# Tuning an antibody against a Salinicola DUF2383 protein

The target was a DUF2383 domain-containing protein from Salinicola, possibly just one domain of it.

Target sequence: MTIEDYEFIIEELQKVIDDAKALVAKFEAENADQSMPAEYHKVHALYQRAVKSQKAYTHAMLDLVESEPSVLNQLCRESSPIEKSRQPSMD

Starting antibody Fv: VH: EVQLVQSGAEVKKPGASVKVSCKASGYLFTYLDTHWVRQAPGQGLEWIGGISLKRDRIIYRRKFQGRVTMTADTSTSTVYMELSSLRSEDTAVYYCARGLLYIIIYWGQGTLVTVSS VL: DVQVTQSPSSLSASVGDRVTITCRSSQSIDEYLPENDLSWYLHKPGKAPQLLIYEISVRKSGVPDRFSGSGSGTDFTLTISSLQPEDFATYYCMQYYDGLYTFGQGTKVEIK

The site lay on helices, with Tyr47, Val51, Lys55, Thr58, His59 and Leu62 forming a strip bordered by Glu7, Glu11, Lys21 and Glu66.

Antibody residues are marked heavy or light, and unmarked residues belong to the target. Numbering runs sequentially along each chain. All structures and binding changes here were computed predictions, not laboratory observations. Each candidate was made from, and compared with, the best design so far, called the template.

## 1. Heavy Tyr106 and light Glu35

This candidate had isoleucine in place of both heavy Tyr106, which grazed Val65, and light Glu35, which salt-bridged Lys21, hydrogen-bonded to Tyr47 and rested against Tyr47 and Val51. Predicted affinity decreased. In a shifted pose, heavy Ile106 made no steady contact, while light Ile35 met Ile17 and Val51 and bonded to Tyr47 through its backbone. Losing the salt bridge may have hurt, though either replacement could have been responsible.

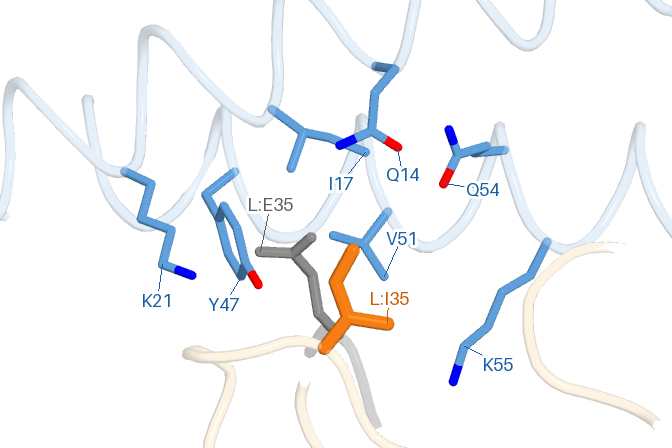
Isoleucine (orange) in place of light Glu35 (gray), with target residues including Ile17, Lys21, Tyr47 and Val51 in blue. The close-ups each come from a single predicted structure, whose polar contacts are dashed; the text follows the consensus of the predictions, so the two can differ.

## 2. Light Asp98

Tryptophan went in place of light Asp98, another salt-bridge partner of Lys21. The predicted loss was large. No reliable pose emerged, so the cause was uncertain, but a bulky neutral ring may have fitted poorly where a small acid had sat.

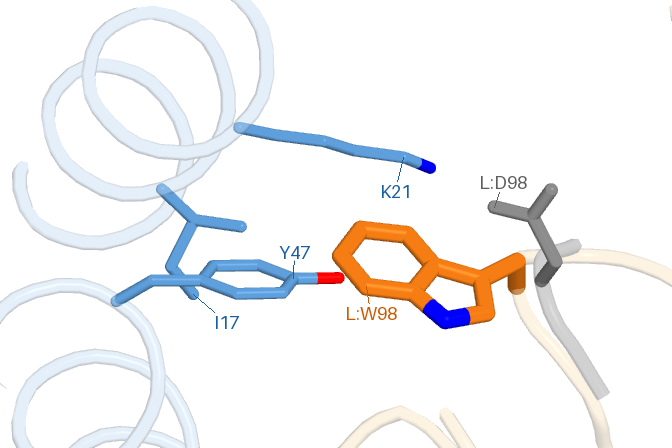
Tryptophan in place of light Asp98, overlaid on the earlier pose near Ile17, Lys21 and Tyr47.

## 3. Heavy Tyr102 and light Glu55

Tryptophan stood in place of heavy Tyr102, which touched Lys55 and Thr58 and hydrogen-bonded to the Lys55 backbone, and arginine in place of light Glu55, which hydrogen-bonded to His59. The candidate scored far below the template. The antibody moved, leaving the tryptophan without steady contact and the arginine against Lys55. Ring size and repulsion between positive charges were both plausible causes.

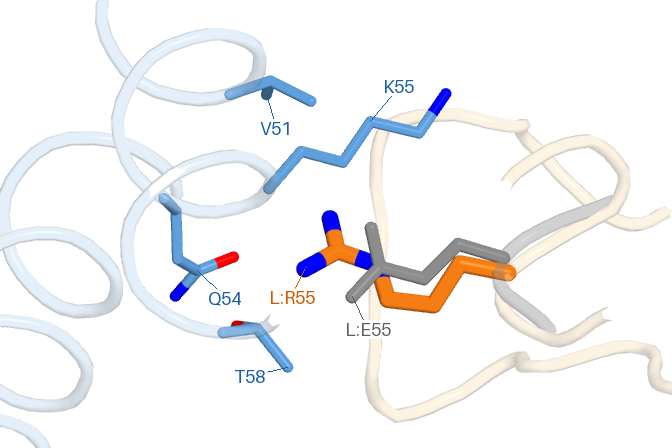
Arginine in place of light Glu55 near Lys55 and Thr58, with the old antibody overlaid on the new pose.

## 4. Light Val58

Serine went in place of light Val58, which leaned on His59. Predicted affinity increased, and this became the template. The serine made no steady contact, but the pose shifted: light Glu55 salt-bridged Lys55 and heavy Tyr31 reached Met61, while light Tyr54 lost its hydrogen bond to His59. The smaller, polar side chain probably helped indirectly, by letting the interface resettle.

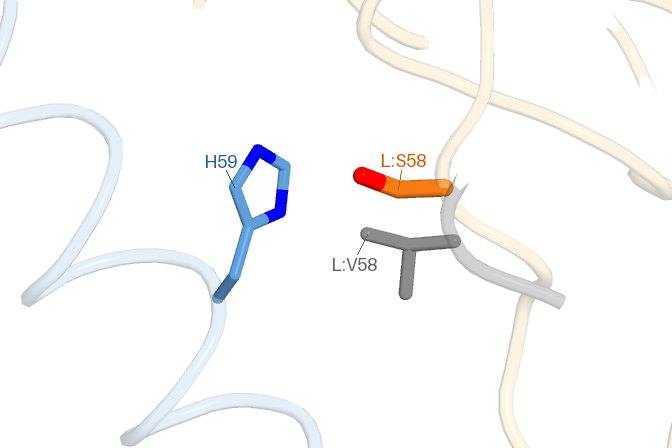
Serine in place of light Val58, beside His59.

## 5. Heavy Tyr31

This candidate had aspartate in place of heavy Tyr31, which lay against Glu7 and Met61. Predicted affinity decreased sharply. The pose changed, and the aspartate found no lasting partner. Its negative charge was probably repelled by Glu7 and Glu11.

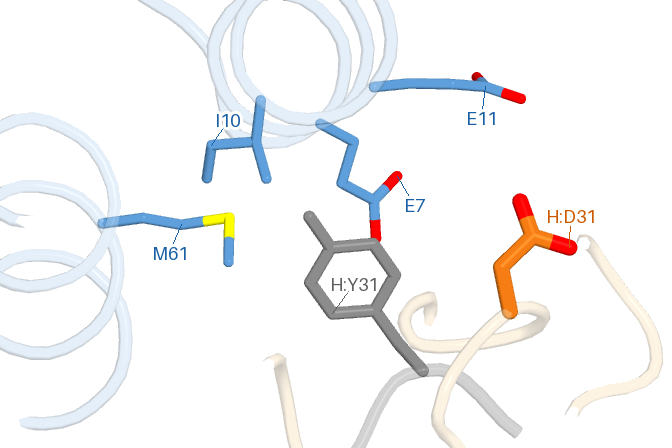
Aspartate in place of heavy Tyr31, near Glu7, Glu11 and Met61.

## 6. Heavy Lys54

Arginine went in place of heavy Lys54, which rested on Glu11. A large predicted loss followed. The arginine salt-bridged Glu11, but the bridge from light Glu55 to Lys55 disappeared. That exchange did not readily explain so large a penalty for a replacement that kept the charge.

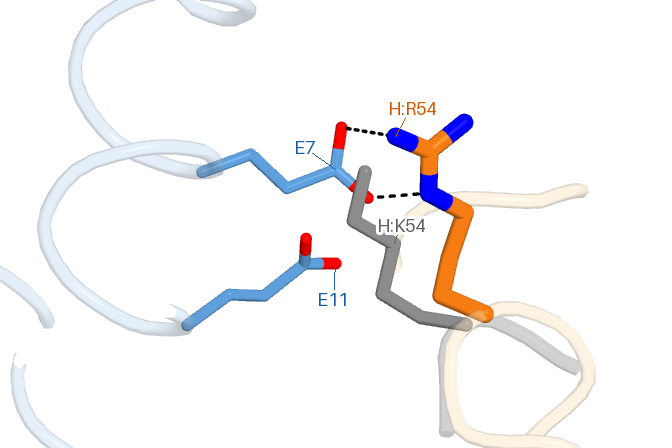
Arginine in place of heavy Lys54 near Glu7 and Glu11, with the old antibody overlaid on the new pose.

## 7. Light Pro34

Valine stood in place of light Pro34, which nestled against Tyr47, Gln48 and Val51 while its backbone hydrogen-bonded to Lys55. The candidate scored below the template. In the altered pose, valine only brushed Tyr47, and light Glu35 left Val51. Proline's ring restricts the backbone and may have held this loop in a shape matching the helix.

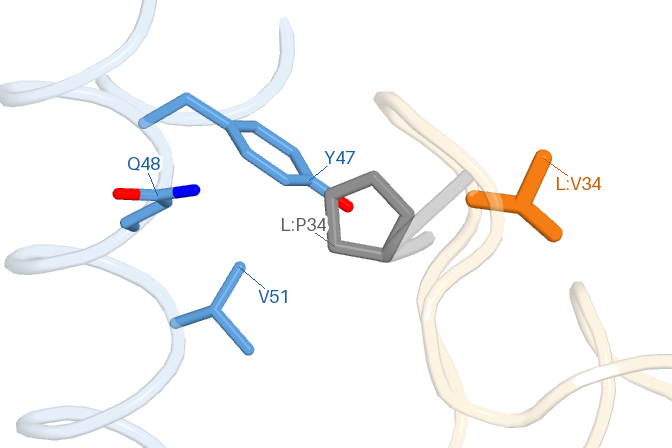
Valine in place of light Pro34, near Tyr47, Gln48 and Val51.

## 8. Heavy Tyr102

The sole replacement was tryptophan in place of heavy Tyr102, which now touched Lys55. Predicted affinity decreased greatly. Tryptophan still touched Lys55, but the antibody shifted. The larger ring may have forced a poorer fit, although the contacts showed no clear cause.

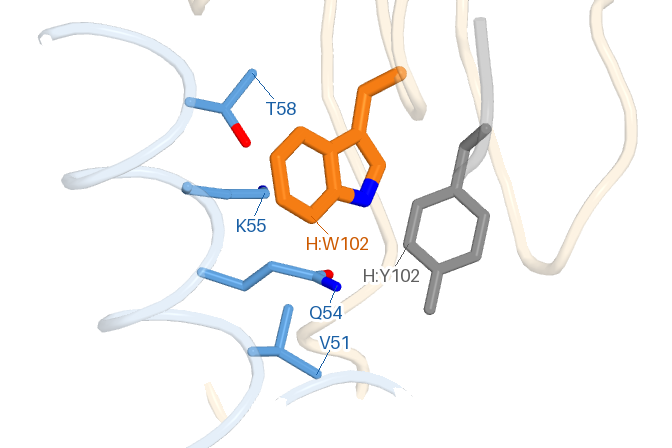
Tryptophan in place of heavy Tyr102, near Gln54, Lys55 and Thr58.

## 9. Heavy Tyr31 and heavy Lys54

Leucine went in place of heavy Tyr31, which contacted Glu7 and Met61, and arginine in place of heavy Lys54, which contacted Glu11. The pair scored far below the template. Leucine kept both partners in a shifted pose, while arginine only skimmed Glu11 and Gln14, and light Glu55 again lost its salt bridge. Arginine had been costly alone, so leucine's effect remained unknown.

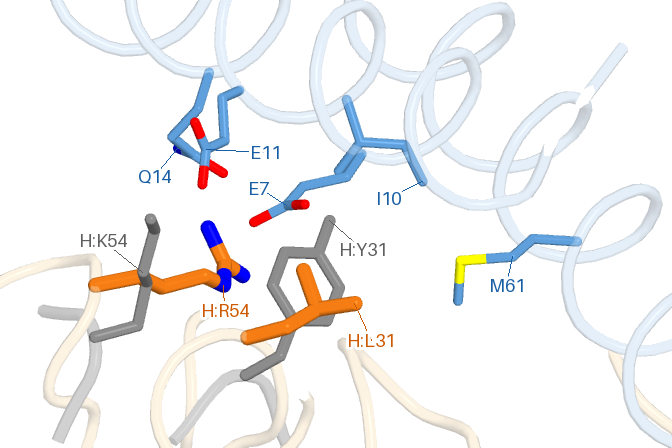
Leucine in place of heavy Tyr31 and arginine in place of heavy Lys54, near Glu7, Glu11, Gln14 and Met61.

## 10. Heavy Leu100

This candidate carried phenylalanine in place of heavy Leu100, which sat on Thr58. The result was a predicted loss. The ring reached Ile10 as well as Thr58, and light Tyr32 engaged His41, but the salt bridge from light Glu55 to Lys55 broke. The extra packing apparently failed to repay that disturbance.

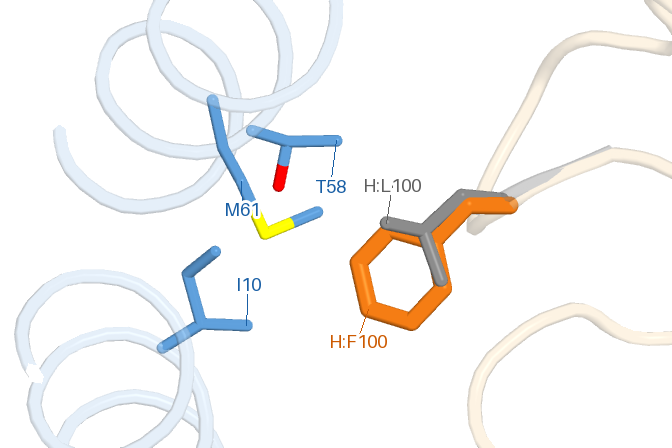
Phenylalanine in place of heavy Leu100, near Ile10, Thr58 and Met61.

## 11. Heavy Lys54 and light Glu31

Arginine stood in place of heavy Lys54, which touched Glu11, and aspartate in place of light Glu31, whose backbone hydrogen-bonded to Gln48. Predicted affinity decreased steeply. The complex could not be modelled with confidence. The arginine alone might have accounted for the loss.

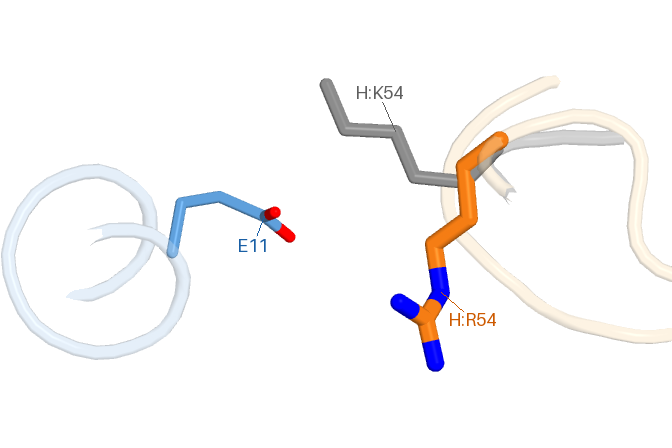
Arginine in place of heavy Lys54, overlaid on the earlier pose beside Glu11.

## 12. Light Asn36 and light Glu55

Tyrosine went in place of both light Asn36, whose backbone hydrogen-bonded to Lys55, and light Glu55, which touched and salt-bridged the same lysine. The candidate scored above the template and replaced it. Light Tyr36 kept the backbone bond, and light Tyr55 lay against Lys55. Light Tyr54 recovered its hydrogen bond to His59 and its contact with Leu62, while heavy Tyr31 left Met61. Aromatic packing along lysine's hydrocarbon stem may have outweighed the lost salt bridge, but the gain belonged to the pair.

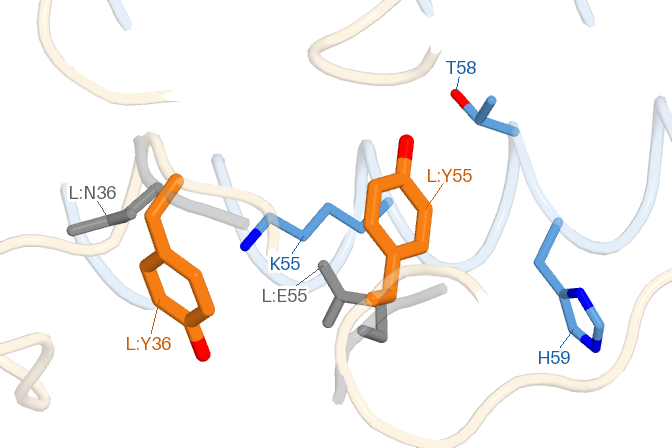
Tyrosines in place of light Asn36 and light Glu55, near Lys55, Thr58 and His59.

## 13. Heavy Tyr31

This candidate had arginine in place of heavy Tyr31, which still touched Glu7. Predicted affinity was essentially unchanged, and the template stayed. The pose shifted, with arginine only grazing Glu7. This suggested that the ring was dispensable and that aspartate's earlier penalty came from its charge.

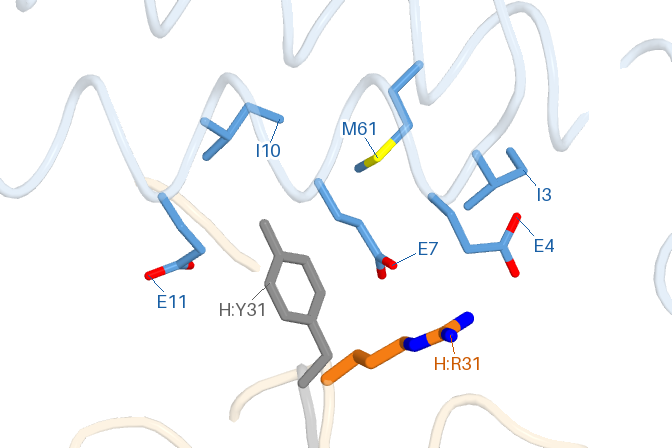
Arginine in place of heavy Tyr31, near Glu7, Glu11 and Met61.

## 14. Heavy Leu101 and light Ser58

Tryptophan went in place of heavy Leu101, which pressed against Gln54, Lys55 and Thr58, and tyrosine in place of light Ser58, which hardly reached His59. The predicted loss was large. In a changed pose, tryptophan met Gln14 instead, and the new tyrosine lay on His59 as light Tyr54 lost its packing there. Added bulk at either position could have displaced the antibody.

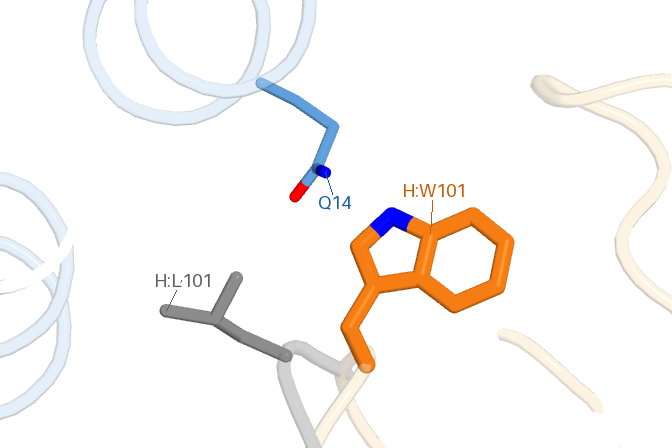
Tryptophan in place of heavy Leu101 near Gln14, with the old antibody overlaid on the new pose.

## 15. Light Glu31 and light Tyr55

Aspartate stood in place of light Glu31, now just brushing Gln48, and glutamate in place of light Tyr55, which lay on Lys55. Predicted affinity decreased. The aspartate's backbone bonded to Gln48 and the salt bridge to Lys55 returned. However, light Tyr54 lost its His59 hydrogen bond and Leu62 contact, and heavy Lys54 lost a salt bridge to Glu11. This hinted that light Tyr55 supported its neighbor, though the aspartate may also have mattered.

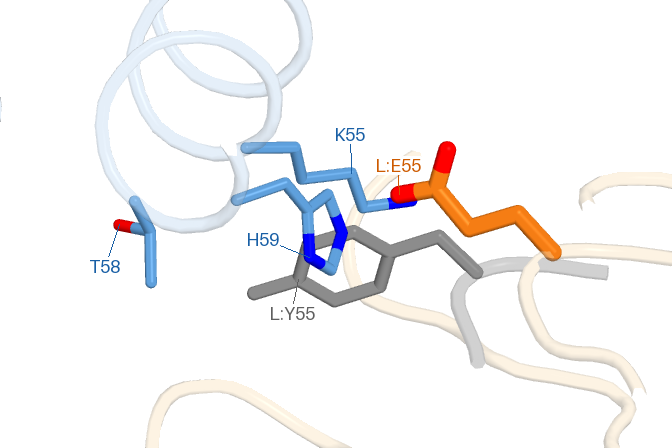
Glutamate in place of light Tyr55, near Lys55, Thr58 and His59.

## 16. Heavy Lys54 and light Glu31

Phenylalanine went in place of heavy Lys54, which touched and salt-bridged Glu11, and arginine in place of light Glu31, which grazed Gln48. The candidate scored far below the template. The antibody shifted, with phenylalanine against Glu11 and Lys15 and the arginine's backbone bonded to Gln48. Heavy Tyr106 lost a hydrogen bond to Glu66. Removing the positive charge beside Glu11 was a plausible cause, though neither replacement was tested alone.

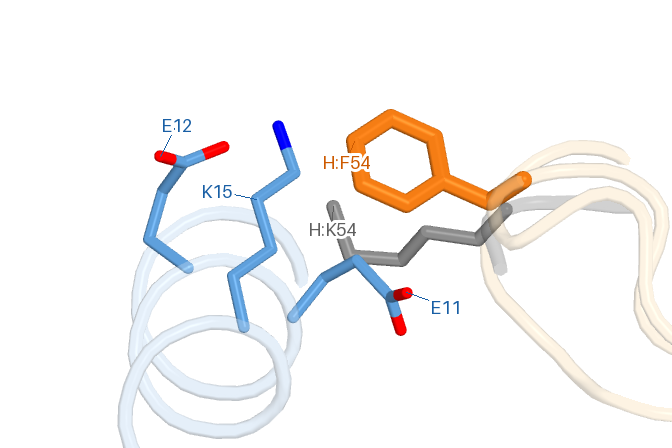
Phenylalanine in place of heavy Lys54 near Glu11 and Lys15, with the old antibody overlaid on the new pose.

## What this target wanted

The best design was candidate 12, with serine in place of light Val58 and tyrosines in place of light Asn36 and light Glu55. It scored far above the starting antibody, and its interface was confidently predicted.

Final sequence: VH: EVQLVQSGAEVKKPGASVKVSCKASGYLFTYLDTHWVRQAPGQGLEWIGGISLKRDRIIYRRKFQGRVTMTADTSTSTVYMELSSLRSEDTAVYYCARGLLYIIIYWGQGTLVTVSS VL: DVQVTQSPSSLSASVGDRVTITCRSSQSIDEYLPEYDLSWYLHKPGKAPQLLIYYISSRKSGVPDRFSGSGSGTDFTLTISSLQPEDFATYYCMQYYDGLYTFGQGTKVEIK

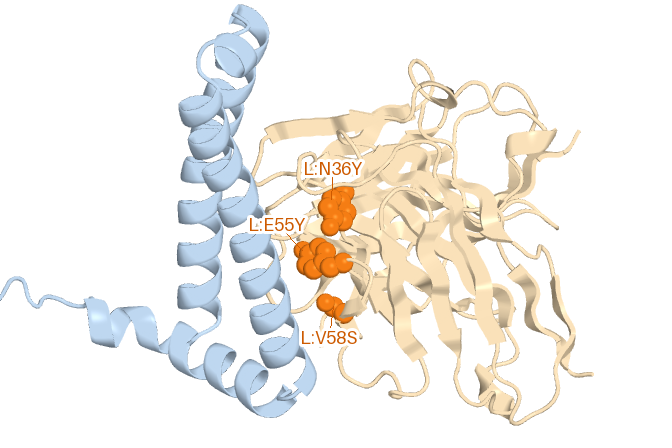
The final complex, with the target pale blue, the antibody pale orange and the replaced side chains as orange spheres.

The predictions favored surrounding Lys55 with packing from heavy Leu101, heavy Tyr102 and light Tyr55, plus backbone hydrogen bonds from light Pro34 and light Tyr36. On one side, they preferred the rigid light Pro34 against Tyr47 and Val51, with acidic light Glu35 facing Lys21. On the other, aromatic light Tyr54 met His59 and Leu62, heavy Ile105 covered Leu62, and light Lys60 and heavy Tyr106 made polar contacts with Glu66. They also favored a small serine at light 58 and, opposite Glu11, lysine over arginine at heavy 54.

The predictions argued against an acid at heavy 31 and larger aromatic side chains at heavy 100, heavy 102 or light 98. Bulk at heavy 101 and light 58 was disfavored in combination. A new contact or salt bridge did not guarantee a predicted gain, since replacements often disturbed contacts elsewhere.